The starting design was a 72-residue minibinder, modelled against a bacterial acyl-CoA hydrolase, an enzyme that splits acyl-CoA thioesters into free coenzyme A and a carboxylic acid. Both the structures and the outcomes below are computed, not measured: each binding label rests on interface scores taken from predicted structures.

Target, acyl-CoA hydrolase (possibly one domain of it): MSEIEFTTRKWVRPEDLNANGTLFGGSLLKWIDEEATIYAILQLGNRRVVTKIISEINFVASAIKGDLIEMGLVATKFGTTSITMRAEVRNMVTKKNILTVDHIVFVSLDQEGKPLPHGYTEVSTDRDRIPQEHL

Starting binder: GDDEDSEDDLSEEIRFFLDNFADFFTKNFKNPSDLEEAVDFLRYFFRRRFPDISDSVLEEAIEEFKERLRKS

The two are predicted to dock like this:
């Protein structure tokens, strides 16, 4: 099992908090989707991706105002039209897990919104799949 | 997905998507203020999953989500 790299950081701001003064899990999942979307675009070579599944969500601990948190994403499977990945979010200082999402699936789409085979079977680390056309 | 092939299956896909988040929120968030934030989050993810979803279908899904939480 490859070890996840924590490559993205966030400083928990007051606007990210719920009424109880803790970081709302929905805000974390939105952040995860945004970063995972970028990851999927860069791995599949296509700006047209949709979130198909976000499941197996494990809320382990809260974060509060001023916490430094970090996120890692790792691809676990390439389907014909899809990429599957998992995410971990932890406190950067204490290393304690805050939220994990073990099953995130994105699907590559053609211009008509139908699933589009991408042709990849493994992760790229060289940024060689960045979509070249815009619109 | 075998349920992606029909119009009724789109409604079934919405319910499956709701099931994932209803379970999460039922387990983890019990305050009324958490409900409003959960609704905002759900709107975000519905549009990510179903980018062409109409506002009326989205609001129906939101109301069903709220009803599931009231019953849990």
């Amino acid at each position: 099992m490859s070890e996840i790299e924590f490559t993205t950081r966030k400083w928990v701001r007051p606007e990210d908090l719920n009424a109880n003064g803790t970081l709302f899990g929905g805000s974390l999942l939105k952040w995860i989707d945004e970063e995972a979307t970028i990851y999927a675009i860069l791995q599949l070579g296509n700006r047209r991706v949709v979130t198909k599944i976000i499941s197996e969500i494990n809320f382990v601990a809260s974060a509060i105002k001023g916490d430094l948190i970090e996120m890692g994403l790792v691809a676990t499977k390439f389907g014909t039209t899809s990429i599957t990945m998992r995410a971990e979010v932890r406190n950067m200082v204490t290393k304690k897990n805050i939220l994990t999402v073990d099953h995130i699936v994105f699907v590559s789409l053609d211009q008509e919104g139908k699933p589009l085979p991408h042709g990849y079977t493994e992760v790229s680390t060289d940024r060689d799949r960045i979509p070249q056309e815009h619109l | 997905g075998d349920d992606e092939d029909s119009e009724d299956d789109l409604s079934e896909e919405i319910r499956f998507f709701l099931d994932n988040f209803a379970d999460f929120f039922t387990k983890n968030f019990k305050n009324p203020s958490d409900l409003e934030e959960a609704v905002d989050f759900l709107r975000y993810f519905f549009r990510r999953r179903f980018p062409d979803i109409s506002d009326s279908v989205l609001e129906e899904a939101i109301e069903e989500f709220k009803e599931r939480l009231r019953k849990s």

In its predicted pose, the binder laid helices 1 and 2 against the target. From helix 1, binder F24 packed against target L29 and I57, with binder F25 and F29 close to target F24 and binder N20 against target S55. From helix 2, binder F41, Y44 and F45 covered target G26, L29, K30, D33 and I54, and binder E37 met target N18 and F24. Binder Y44 also hydrogen-bonded to target D33, and binder R48 formed a salt bridge with the same residue. At the end of the helix, binder R49 lay along target T51 and K52. The site was therefore mixed: a hydrophobic center with charged and polar groups around it. This design was the first reference.

## Trial 1: F21V/R49E

Introduced into this binder, F21V/R49E was predicted to be a setback for binding. In the reference, F21 in helix 1 made only slight contact with target I54 and I57, while R49 in helix 2 packed against target T51 and K52 and hydrogen-bonded to the backbone of K52. With both replacements, the model no longer settled on a reliable placement. Valine offers less hydrophobic surface than phenylalanine, which may have contributed, but the two effects could not be separated. The reference was unchanged.

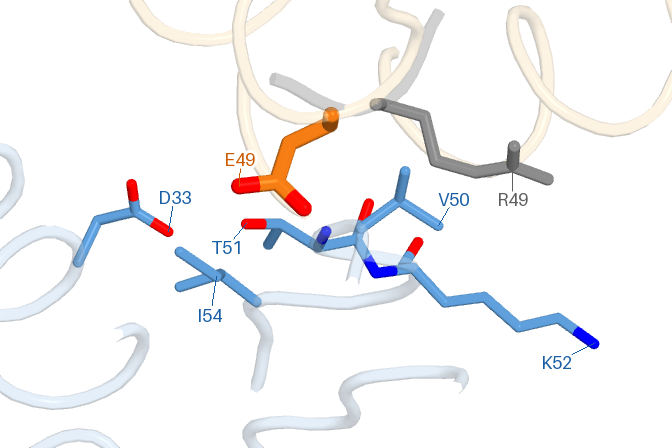
Close-up of R49E (orange) laid onto the earlier design's pose, with the old R49 in gray and target D33, V50, T51, K52 and I54 in blue. Dashes in these pictures mark polar contacts in a single prediction; some don't hold up in repeat predictions, and the text doesn't count them.

## Trial 2: E37H/R49F

Following E37H/R49F, this binder was predicted to bind the target about as strongly as before. In helix 2, H37 kept the contact with target F24 but lost the one with target N18, which binder D34 now met instead. F49 gave up arginine's hydrogen bond to the K52 backbone, yet still packed against target T51 and K52 and added I53. The extra hydrophobic contact may have offset the lost hydrogen bond. The reference was unchanged.

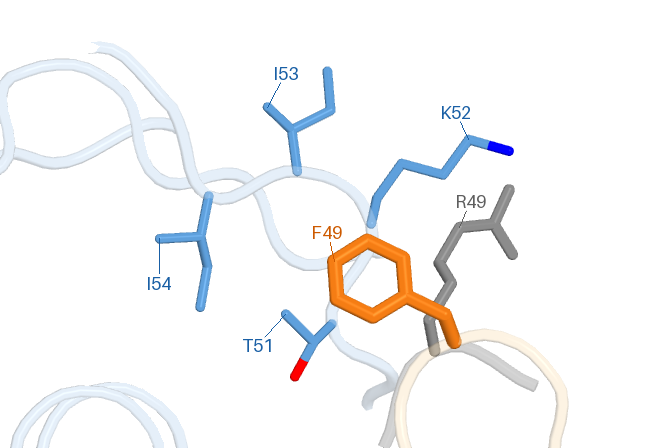
Close-up of R49F, with target T51, K52, I53 and I54 drawn.

## Trial 3: D3S/D8A

After D3S/D8A, the binder was predicted to bind much tighter than the reference, a large gain. Both positions lay in the loop ahead of helix 1, and neither residue had a steady target contact before or after. Elsewhere, binder F17 gained target T51 and K52 and binder F24 gained target L99, while binder F45 lost L29, K30 and I54. The replacements removed two negative charges from a very acidic segment, but the contacts do not show why that should matter so much. D3S/D8A was carried forward into the new reference.

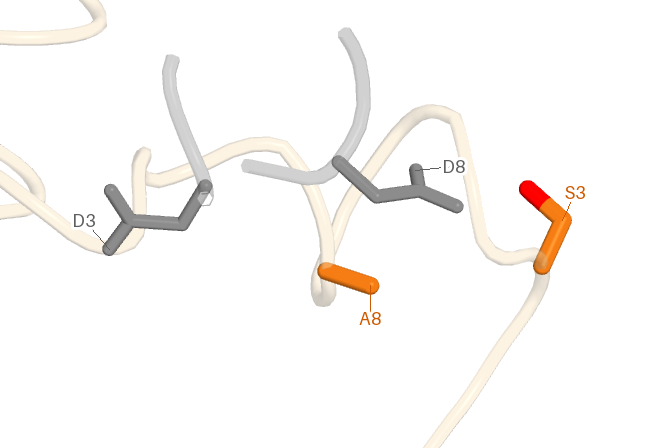
Close-up of D3S and D8A, with the old binder laid onto the new pose and no target residue close enough to be drawn.

## Trial 4: F21W/F24Y

Introduced into this binder, F21W/F24Y was predicted to be a setback for binding. Both positions faced the target from helix 1. W21 still packed against target I54 and added a hydrogen bond to its backbone. Y24 kept all of the old partners, target G25, L29, I57, F59 and L99, and hydrogen-bonded to the G25 backbone. The contacts alone would not have suggested a loss. Placing tyrosine's polar hydroxyl among mostly hydrophobic neighbors may have carried a cost. The reference stayed with D3S/D8A.

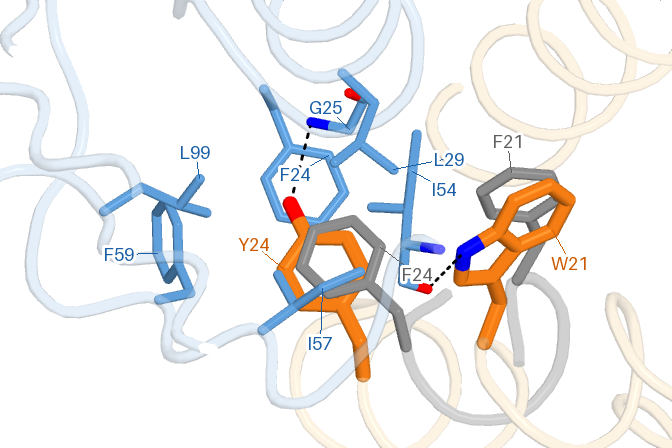
Close-up of F21W and F24Y, with target F24, G25, L29, I54, I57, F59 and L99 drawn.

## Trial 5: F41L/Y44F

Following F41L/Y44F, this binder was predicted to bind the target far more weakly. In the reference, two neighbors on helix 2 had worked together: F41 packed against target G26, L29 and K30, and Y44 packed against K30, D33 and E34 while hydrogen-bonding to D33. After the change, no dependable arrangement emerged from the model. Leucine has a smaller, non-aromatic side chain, so F41L may have left the surface around L29 less well covered. The pair was not separated, and the reference was unchanged.

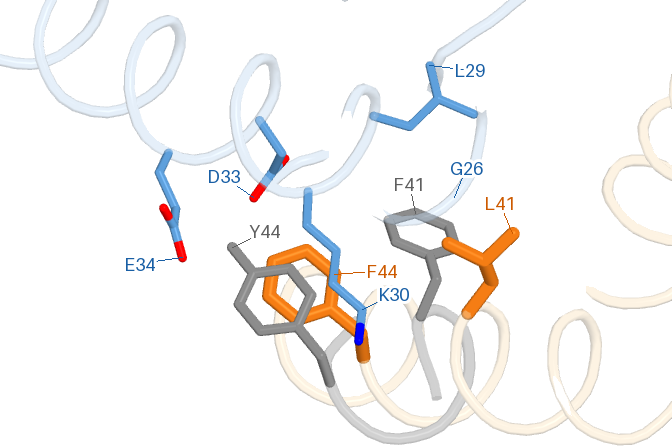
Close-up of F41L and Y44F, with target G26, L29, K30, D33 and E34 drawn.

## Trial 6: F16A/F24M

After F16A/F24M, the binder was predicted to bind much more loosely. Both residues were on helix 1. F16 had packed against target I53, and F24 had filled a hydrophobic patch made by target G25, L29, I57, F59 and L99. The double variant could not be placed with any certainty. It had lost two aromatic rings from the hydrophobic face, a plausible cause, although the trial does not show which loss mattered more. The reference was unchanged.

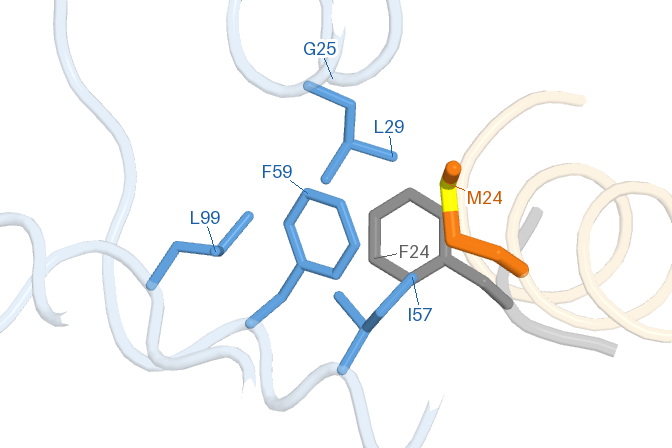
Close-up of F24M, with target G25, L29, I57, F59 and L99 drawn.

## Trial 7: F29W/F45E

Introduced into this binder, F29W/F45E was predicted to be a severe setback for binding. F29, in the loop after helix 1, had no steady target contact in this reference. F45, in helix 2, packed against target D33 and T51. The model gave no trustworthy pose for the variant. Glutamate would bring a negative charge near the like-charged target D33, so repulsion is a reasonable inference, though F29W may also have played a part. The reference was unchanged.

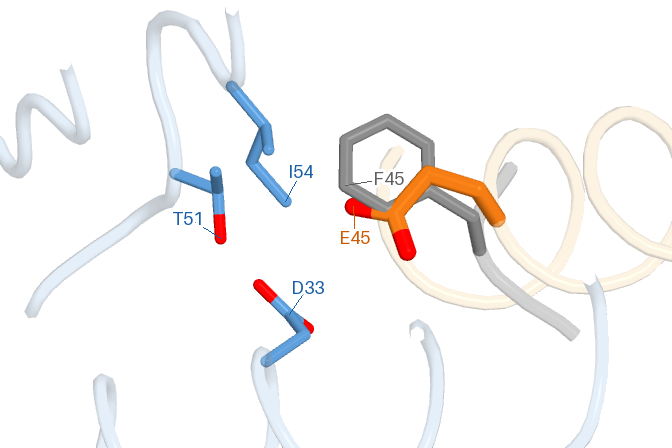
Close-up of F45E, with target D33, T51 and I54 drawn.

## Trial 8: F21Y/D34H

Following F21Y/D34H, this binder was predicted to bind the target far more weakly. D34, at the start of helix 2, had hydrogen-bonded to target N18 and packed against target F24. H34 packed against both but lacked the hydrogen bond. In helix 1, Y21 moved from target I54 to L29. The whole pose shifted, costing binder F17 its contacts with target T51 and K52 and binder F25 its contact with L29. That lost hydrophobic packing probably outweighed the small gains elsewhere. The reference was unchanged.

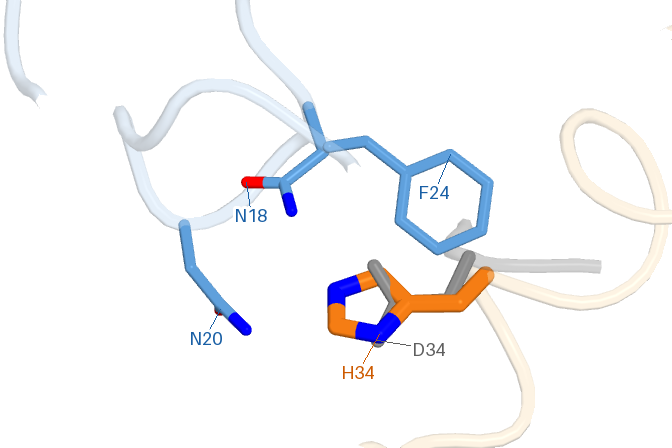
Close-up of D34H, with target N18, N20 and F24 drawn.

## Trial 9: D9E/Y44W

After D9E/Y44W, the binder was predicted to bind tighter than the reference. D9E, in the loop before helix 1, kept the negative charge and touched nothing on the target. In helix 2, W44 lost tyrosine's contacts with target D33, including the hydrogen bond, but still packed against K30 and E34. Binder E13 gained a salt bridge with target K52, and binder F16 and N20 both reached S55. Tryptophan's larger aromatic surface may have made up for the lost hydrogen bond, but the pair was not separated. D9E/Y44W joined D3S/D8A in the new reference.

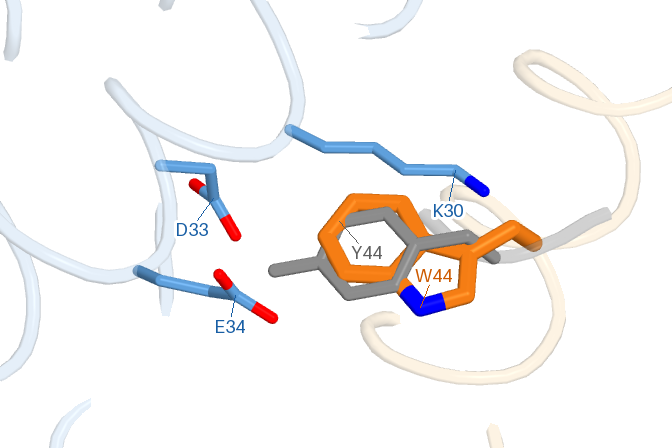
Close-up of Y44W, with target K30, D33 and E34 drawn.

## Trial 10: F16Y/V57R

Introduced into this binder, F16Y/V57R was predicted to be a setback for binding. Y16, in helix 1, kept its packing against target I53 but lost S55. V57, in helix 3, had no steady target contact, and neither did the arginine that replaced it. Binder F17 also lost I53, and binder F29 lost target G25 and F59. These lost contacts may have weakened the hydrophobic face, but the trial does not say which replacement caused them. The reference was unchanged.

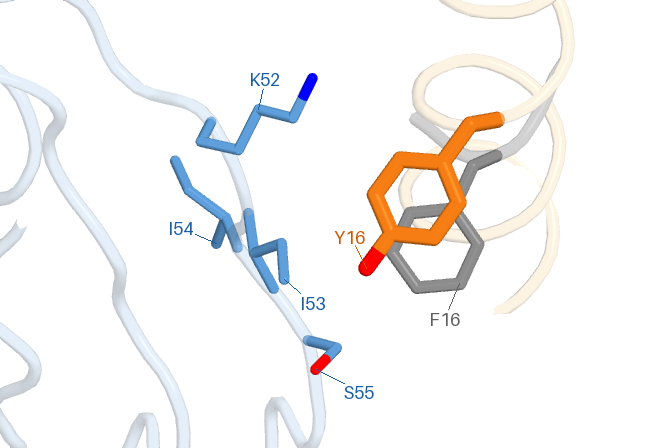
Close-up of F16Y, with target K52, I53, I54 and S55 drawn.

## Trial 11: F16Y/K30R

Following F16Y/K30R, this binder was predicted to bind the target about as strongly as before. Y16 again kept target I53 and lost S55, and the same contacts of binder F17 and F29 disappeared as in trial 10. Position 30, in the loop between helices 1 and 2, touched nothing on the target before or after, and K30R kept its positive charge. Binder E37 gained a hydrogen bond to the backbone of target G26. F16Y was therefore tolerable in at least one pairing, and its lost contacts cannot fully explain trial 10. The reference was unchanged.

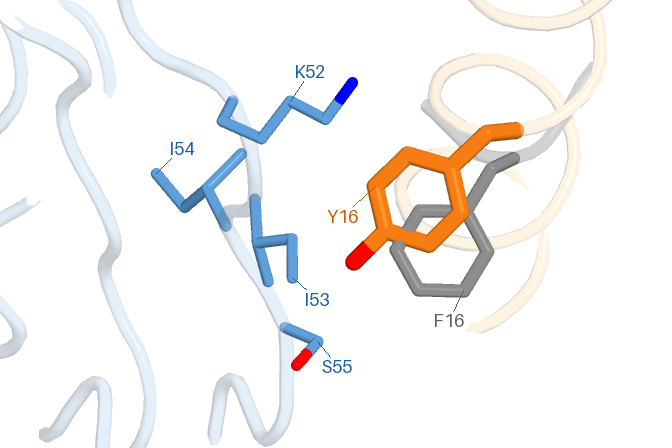
Close-up of F16Y as modelled alongside K30R, with target K52, I53, I54 and S55 drawn.

## Trial 12: F17W/F25A

After F17W/F25A, the binder was predicted to bind much more loosely. Both positions were in helix 1. W17 kept phenylalanine's contacts with target T51, K52 and I53. F25 had packed against target F24, G25, G26 and L29, whereas A25 touched nothing steadily. The salt bridge between binder E13 and target K52 was also lost, while binder D40 formed a new one with K30. Alanine's small side chain probably left a gap in the hydrophobic contact, though F17W cannot be cleared. The reference was unchanged.

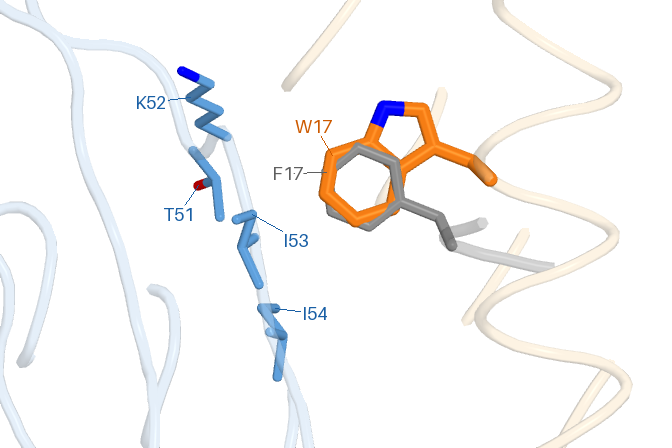
Close-up of F17W, with target T51, K52, I53 and I54 drawn.

## Trial 13: E13R/F16L

Introduced into this binder, E13R/F16L was predicted to be a severe setback for binding. In helix 1 of the reference, E13 formed a salt bridge with target K52, and F16 packed against target I53 and S55. The variant's position on the target could not be predicted reliably. E13R would set a positive charge against the lysine that E13 had paired with, so repulsion may have contributed, with F16L's share unknown. The reference was unchanged.

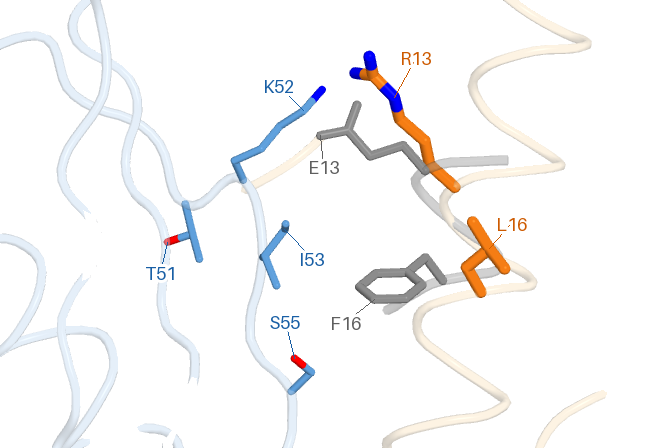
Close-up of E13R and F16L laid onto the earlier design's pose, with target T51, K52, I53 and S55 drawn.

## Trial 14: F17L/F45M

Following F17L/F45M, this binder was predicted to bind the target far more weakly. In helix 1, L17 kept target I53 but lost T51 and K52. In helix 2, M45 kept D33 but lost T51 and I54. The salt bridge between binder E13 and target K52 disappeared, and a new one between binder D40 and target K30 did not make up the difference. Replacing two aromatic rings with aliphatic side chains probably reduced the packing surface, but the two losses cannot be ranked. The reference was unchanged.

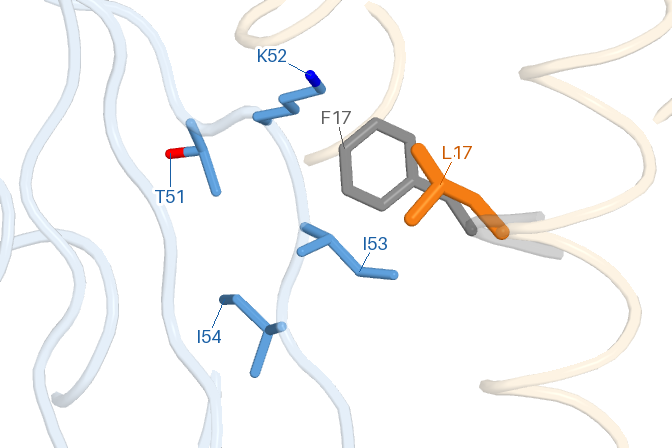
Close-up of F17L, with target T51, K52, I53 and I54 drawn.

## Trial 15: F16M/N28W

After F16M/N28W, the binder was predicted to bind about as before. Both positions were in helix 1. M16 made only light contact with target K52 and I53, and S55 was lost. N28 had packed against target F59. W28 kept that contact, added target F24, G25 and L28, and hydrogen-bonded to the L23 backbone. Binder F29, however, lost G25 and F59. The large aromatic side chain may simply have taken over contacts that other residues gave up. The reference was unchanged.

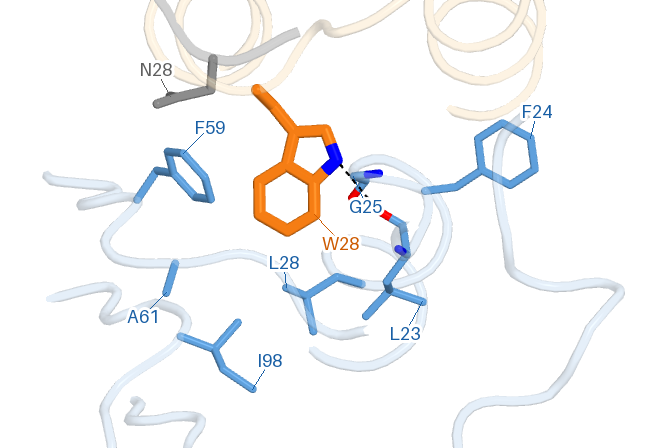
Close-up of N28W, with target L23, F24, G25, L28, F59, A61 and I98 drawn.

## Trial 16: N20Q/E37D

Introduced into this binder, N20Q/E37D was predicted to be an improvement for binding. Q20, in helix 1, still packed against target S55. D37, in helix 2, still packed against target F24 and now hydrogen-bonded to the backbone of G26. Binder S33 gained a hydrogen bond to the backbone of target A19, while F16 lost S55 and R49 lost T51. The added polar contacts may have helped, but E37 had made the same G26 bond in trial 11 without a predicted gain, so they are not a full explanation. N20Q/E37D joined the earlier replacements in the new reference.

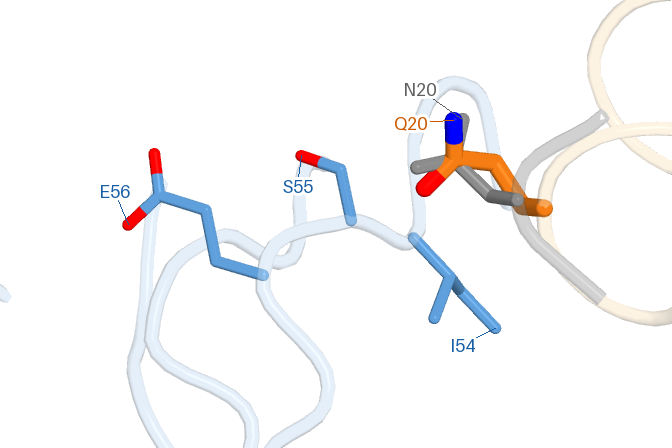
Close-up of N20Q, with target I54, S55 and E56 drawn.

## Trial 17: F29Y/R49I

Following F29Y/R49I, this binder was predicted to bind the target more weakly. Y29, in the loop after helix 1, kept target F24 and G25 and hydrogen-bonded to the G25 backbone, but lost F59. At the end of helix 2, I49 packed against V50 and T51 but could not replace arginine's hydrogen bond to the T51 backbone. That loss may have counted, although R49F had lost a similar bond in trial 2 at no predicted cost. The reference was unchanged.

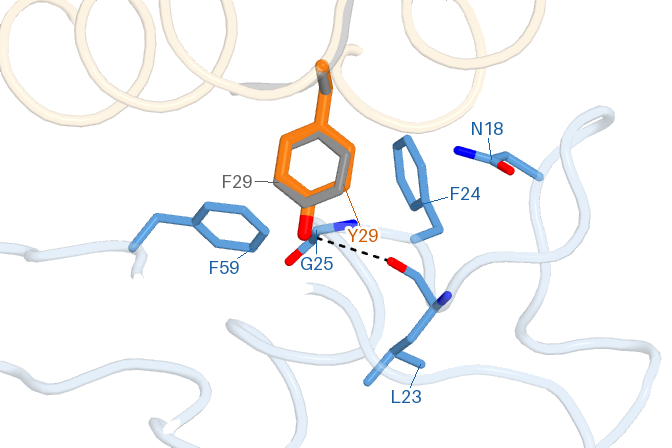
Close-up of F29Y, with target N18, L23, F24, G25 and F59 drawn.

## Final design

The overall best was the reference from trial 16, carrying D3S/D8A, D9E/Y44W and N20Q/E37D. It was predicted to bind far better than the starting design.

Final binder: GDSEDSEAELSEEIRFFLDQFADFFTKNFKNPSDLEDAVDFLRWFFRRRFPDISDSVLEEAIEEFKERLRKS

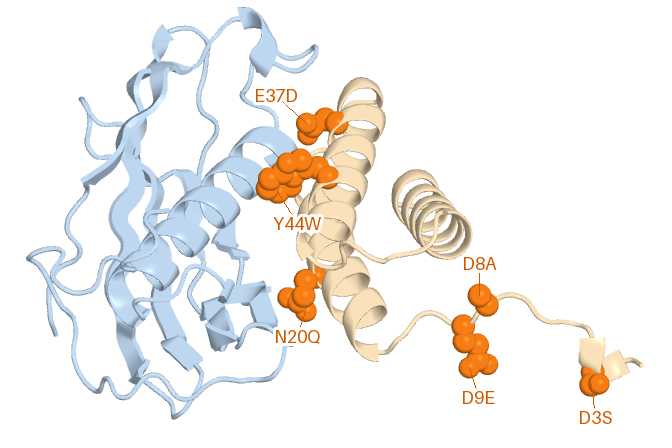
The whole final complex, with the target in pale blue, the binder in pale orange and the side chains that differ from the start as orange spheres.

## What this target wants from a binder

The predictions favored a broad aromatic face on helix 1. Binder F17, F21, F24 and F25 covered target residues from G25 and L29 to I53, I54, I57 and F59. Every replacement tried at these four positions came with a predicted loss, even when tryptophan or tyrosine kept most of the contacts. All were tested in pairs, so the evidence for any single position is suggestive only. Position 16 looked more forgiving: tyrosine and methionine each appeared in a neutral pair, while alanine and leucine appeared only in poor ones. Tryptophan at 28 was also tolerated.

On helix 2, the predictions favored aromatic residues at 41, 44 and 45, with tryptophan at 44 part of an improving pair. Around them, charge and polarity appeared to matter. An acid at 13 suited target K52, an acid at 34 suited N18, and aspartate at 37 could reach the G26 backbone. Arginine at 48 paired with D33 in both the starting and final designs but was never varied. Arginine at 49 was kept, although phenylalanine once did as well there.

What to avoid, by the same predictions, is trimming the aromatic face, putting an acid at 45 near D33, or putting a positive charge at 13 near K52. Easing the negative charge of the leading loop at 3 and 8 came with a large predicted gain, but without target contacts to explain it, that lesson is the least certain to carry over to other binders.